Student: What surface does this antibody Fv cover on its target, a TlpA family protein disulfide reductase from Alphaproteobacteria?

Target: MARFKLAAPRKPMPDLEFLDADDKPMHLADLTGKVRLINLWATWCAPCVKEMPSLDRLQAALPKDQFLVLPISLDGPSKAKVAPFYRERKLDHLGIYFDKGRKAMSVLDVSLLPTSILVDRGGREVGRLEGDADWDAPEAIALIKAAM

Starting heavy (HC) and light (LC) chains: VH: EVQLQESGPSLVKPSQTLSLTCSVTGDSVTSNYWSWIRKFPGNKLEYMGYIDSKGDTHYHPSLKSRISITRDTSKNQYYLQLNSVTTEDTATYYCARVQLYYWGQGTSVTVSS VL: DIVLTQSPATLSVTPGDSVSLSCRASQSEDPAVHWYQQKSHESPRLLIKYTDKLGSGIPSRFSGSGSGTDFTLSINSVETEDFGMYFCQQPSEYLSTFGGGTKLEIK

Tutor: It covers a patch of loops and helices around target W44, P47 and L113, bordered by K50, K81, R89 and R102. Numbering is sequential along each chain. All structures and outcomes here come from computer predictions, not measurements.

Student: Could HC Y33->W with LC E29->D cost the binder some grip?

Tutor: No, the predicted grip tightens greatly. In the first heavy loop, W33 keeps tyrosine's packing on target A46, P47 and K50, while its larger ring reaches D132 and hydrogen-bonds to it. In the first light loop, the shorter D29 trades packing and a backbone hydrogen bond with target K81 for a salt bridge. Either mutation may contribute, and both enter the template, our best design so far.

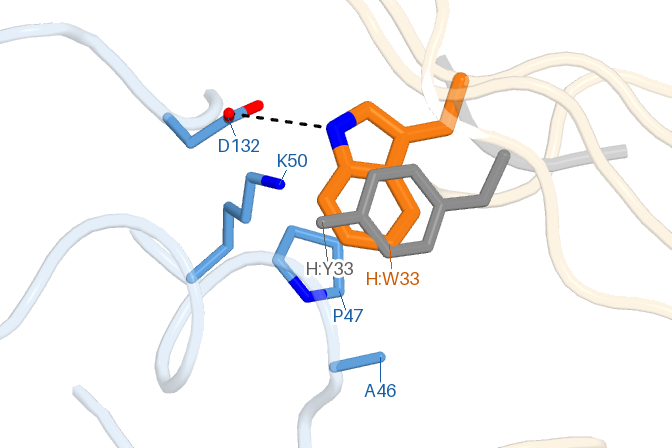
HC Y33->W beside target A46, P47, K50 and D132, with the old side chain gray, the new one orange and target residues blue. Here and below, any dashes link polar atoms that lie close in one sampled model; the text counts only contacts that most of the models share.

Student: What follows from HC Y101->F with LC K53->L?

Tutor: Improvement, the prediction says. F101, in the third heavy loop, packs against target L112, where tyrosine had no steady contact. L53, in the second light loop, rests on target M105 as lysine did, but without a charge. Less polar side chains plausibly suit these greasy neighbours. The template takes both.

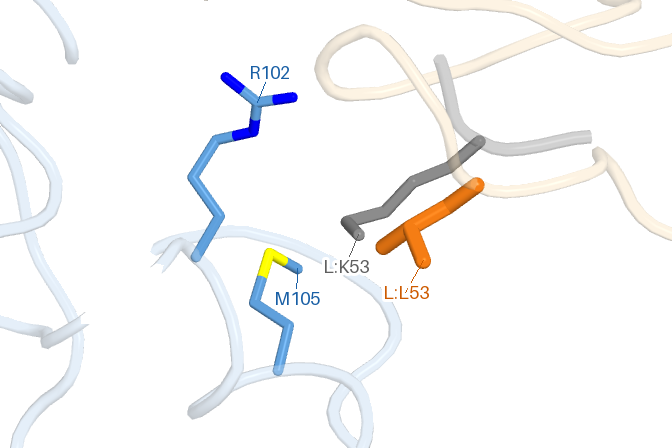
LC K53->L with target R102 and M105.

Student: Does LC D29->L with LC D30->H make the binder stickier?

Tutor: No, it is predicted to be less sticky. D29 only grazes target S78 and K81 in this template, and leucine loses even that. Histidine gives up D30's packing on target P77 and merely brushes W44 and D75. This loop may prefer small polar residues, so both aspartates stay.

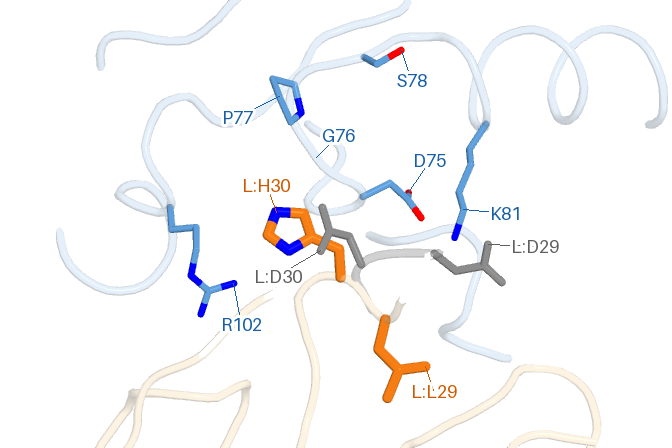
LC D29->L and D30->H with target D75, G76, P77, S78, K81 and R102.

Student: Is HC S53->N harmful or helpful?

Tutor: Neither; the modelled effect is roughly neutral. In the second heavy loop, asparagine hydrogen-bonds to target D132, which serine hardly reaches, but HC D56 loses its salt bridge to target K50. The two may cancel. Serine stays.

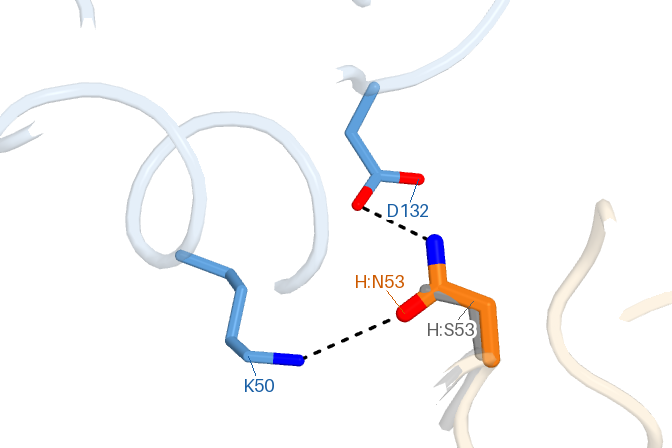
HC S53->N with target K50 and D132.

Student: I'm thinking about LC D52->S with LC E93->L. Worth it?

Tutor: Not for binding; no change is expected. Their salt bridges to target R102 and R89 disappear, while L93, in the third light loop, adds packing on target A46. That packing may compensate, or the bridges may be worth little. The template is unchanged.

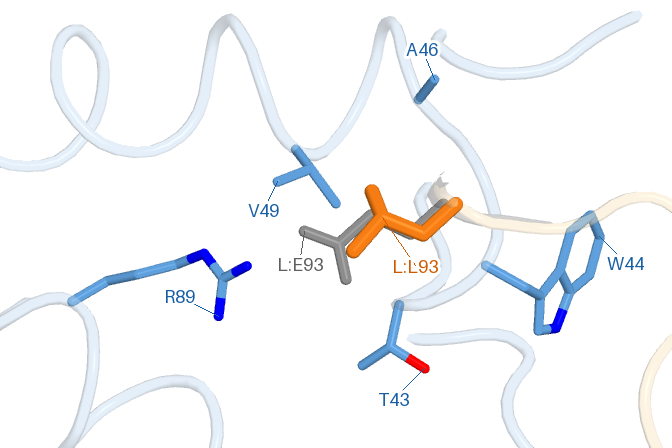
LC E93->L with target T43, W44, A46, V49 and R89.

Student: Would HC D52->E with HC Q99->V improve, impair or maintain binding?

Tutor: It likely maintains predicted binding. The longer acid keeps the salt bridge to target K50 and adds packing there. Position 99, in the third heavy loop, only skims target L113 either way. Neither mutation is kept.

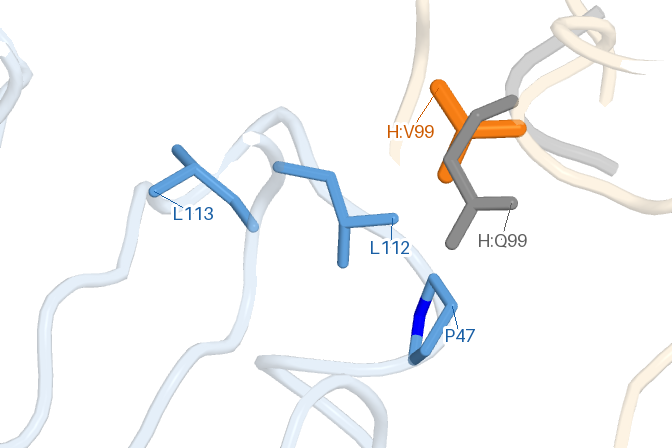
HC Q99->V with target P47, L112 and L113.

Student: Could LC P31->G loosen the grip?

Tutor: No, the computed grip tightens. Proline's packing on target W44 fades, but neighbouring LC D30 gains a backbone hydrogen bond to W44 and packs on target D75, despite their like charges. Glycine's flexibility probably lets the loop settle against the target. G31 joins the template.

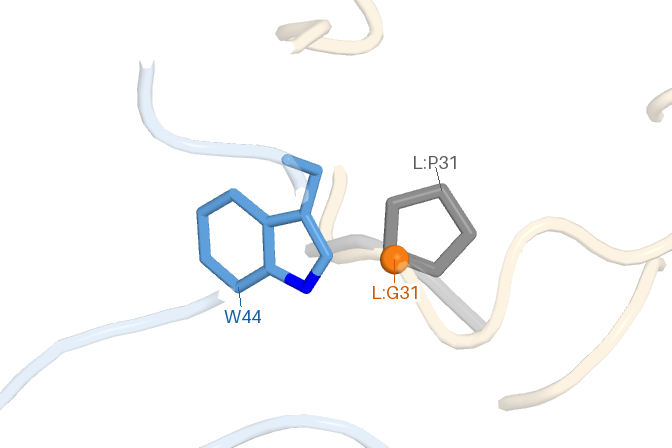
LC P31->G with target W44.

Student: Give me a verdict on the effect of HC S31->D with LC D29->S.

Tutor: None, as predicted binding goes. HC D31 packs on target R3 in place of serine's backbone hydrogen bond, and LC S29 forfeits the salt bridge to target K81. That bridge seems dispensable, at least in this pairing. The template stands.

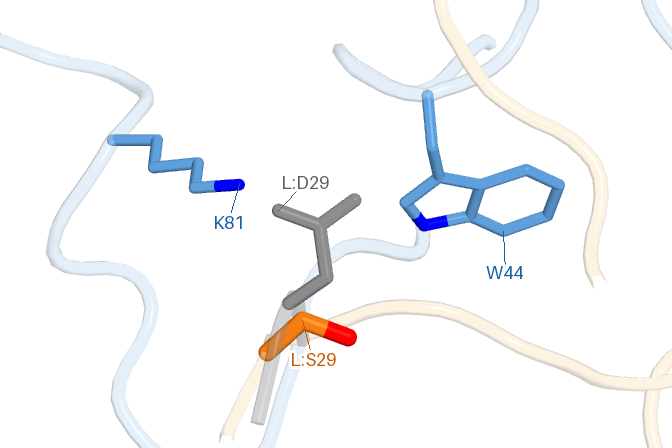
LC D29->S with target W44 and K81.

Student: Is the binder stickier with HC Y50->F and LC D52->E?

Tutor: No, about equally sticky in the prediction. HC Y50 only brushes target A46, so phenylalanine has little to lose. LC E52 preserves the salt bridge to target R102 and adds packing, suggesting either acid fits. Neither is adopted.

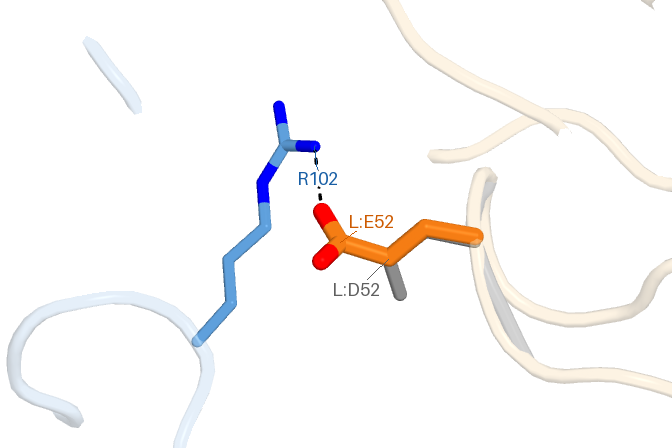
LC D52->E with target R102.

Student: Does HC Q99->M with LC S92->I harm or help the complex?

Tutor: It is predicted to harm it. Methionine, like glutamine, makes only glancing contact. With isoleucine, LC 92 and 93 both lose their backbone hydrogen bonds to target W44. A bulky branched residue may distort that loop, though this trial cannot separate the mutations. Both are dropped.

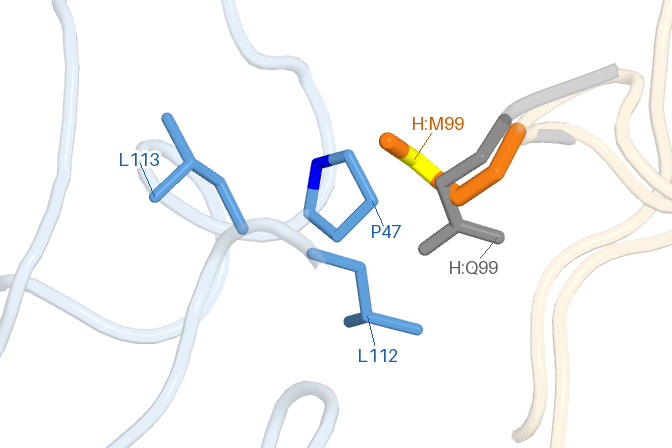
HC Q99->M with target P47, L112 and L113.

Student: Is LC S92->G with LC E93->L worth trying?

Tutor: Not for binding, which is expected to stay level. The same two backbone bonds vanish, along with the bridge to target R89, while L93 packs on target A46 and V49. So losing those bonds need not be costly, and may not explain the previous trial. The template stays.

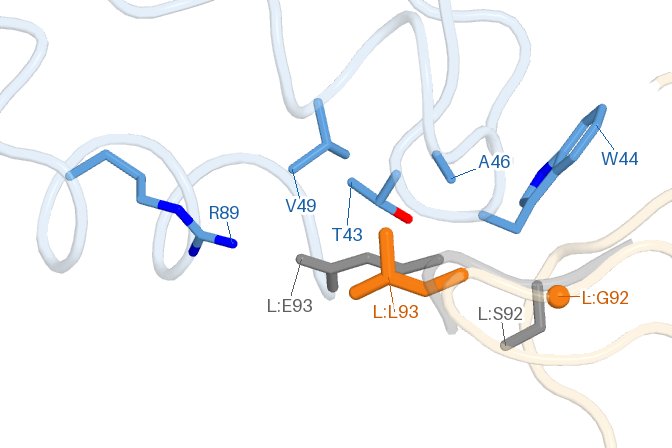
LC S92->G and E93->L with target T43, W44, A46, V49 and R89.

Student: What is your estimate for HC W33->V?

Tutor: It likely impairs binding severely; the prediction no longer places the binder with confidence. Valine presumably cannot span target A46, P47, K50 and D132 as tryptophan does, and its side chain cannot hydrogen-bond. This lone mutation marks W33 as an anchor, and it stays.

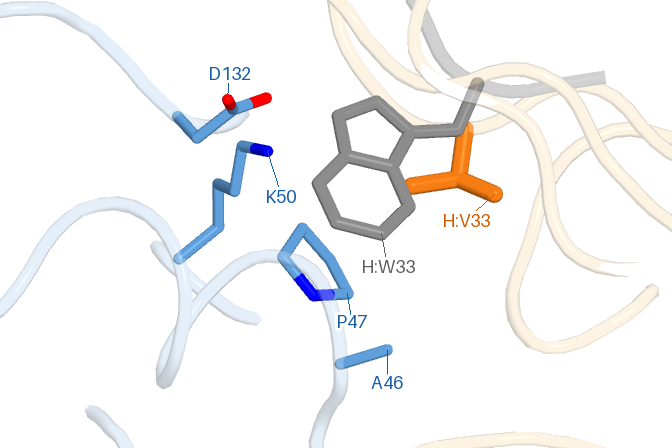
HC W33->V with target A46, P47, K50 and D132.

Student: Could HC V98->I with HC Q99->N cost some grip?

Tutor: No, the modelled grip stays as before. The larger I98 packs on target P47, which valine only grazes, while N99 just skims target L112. The extra contact brings no evident benefit, and neither is kept.

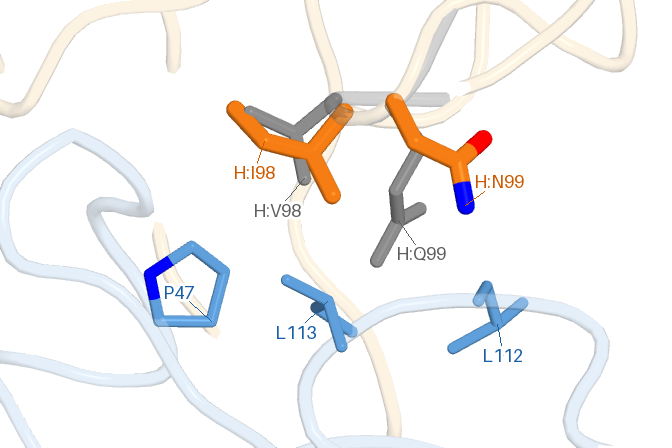
HC V98->I and Q99->N with target P47, L112 and L113.

Student: And a verdict on LC Y50->I with LC P91->I?

Tutor: Decline, and a steep predicted one, with the binder in a different pose. LC Y50 packs on target W44, M105, L112 and L113 and hydrogen-bonds to R102 and the L113 backbone; isoleucine retains only W44. Position 91 packs on W44 either way, so the lost tyrosine is the likelier cause. Both are discarded.

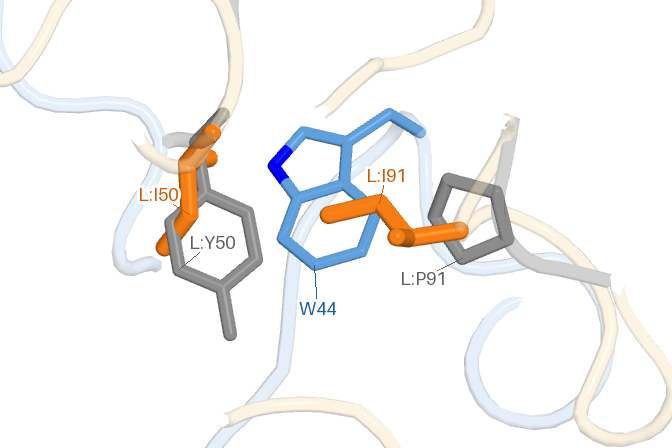
LC Y50->I and P91->I with target W44, the old binder laid onto the new pose.

Student: Does HC S53->N make the present template stickier?

Tutor: No, predicted stickiness is about equal. Again a hydrogen bond to target D132 appears and HC D56's bridge to target K50 goes. Serine remains.

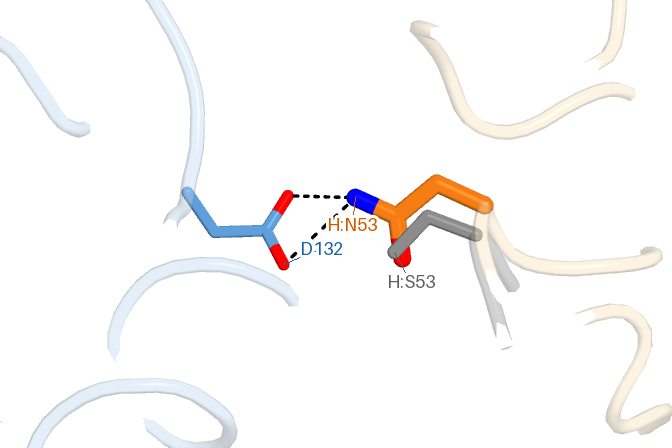
HC S53->N with target D132.

Student: Is HC Y50->N with LC Y50->L harmful or helpful?

Tutor: Very harmful, by prediction. HC 50 loses only a faint touch on target A46. LC L50 keeps target W44 and the backbone bond to R102, but loses M105, L112 and L113. Although the HC mutation may contribute, both aliphatic replacements at LC 50 accompany large losses, suggesting that tyrosine's ring and hydroxyl matter. The template holds.

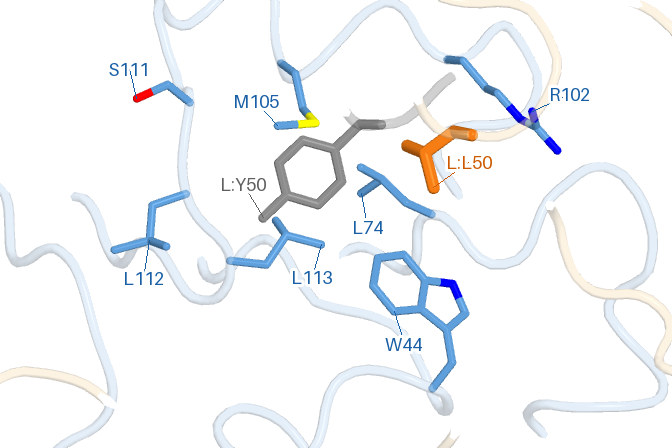
LC Y50->L with target W44, L74, R102, M105, S111, L112 and L113.

Student: Which design comes out best overall?

Tutor: The one carrying HC Y33->W and Y101->F with LC E29->D, P31->G and K53->L. It is predicted to bind far better than the start, with a confidently modelled interface.

Its sequences: VH: EVQLQESGPSLVKPSQTLSLTCSVTGDSVTSNWWSWIRKFPGNKLEYMGYIDSKGDTHYHPSLKSRISITRDTSKNQYYLQLNSVTTEDTATYYCARVQLFYWGQGTSVTVSS VL: DIVLTQSPATLSVTPGDSVSLSCRASQSDDGAVHWYQQKSHESPRLLIKYTDLLGSGIPSRFSGSGSGTDFTLSINSVETEDFGMYFCQQPSEYLSTFGGGTKLEIK

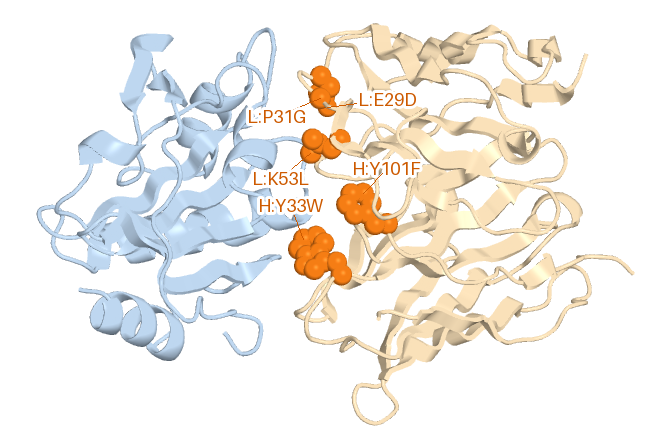
The whole final complex, with the target pale blue, the binder pale orange and side chains that differ from the start as orange spheres.

Student: So what does this target want from a binder?

Tutor: The predictions favor two aromatic anchors: tryptophan at HC 33, spanning target A46, P47, K50 and D132, and tyrosine at LC 50, packing on target W44, M105, L112 and L113. They favor glycine at LC 31 beside aspartate at LC 30, which hydrogen-bonds along target G76 and S78 to A80. Nonpolar residues at HC 101 and LC 53 help as a pair.

Either acid suits HC 52, facing target K50, and LC 52, facing target R102, while the bridges to K81, R89 and R102 appear negotiable. The predictions argue against aliphatic replacements for either anchor and, less firmly because they come from paired mutations, against bulkier residues at LC 29 and 30 or isoleucine at LC 92 alongside methionine at HC 99.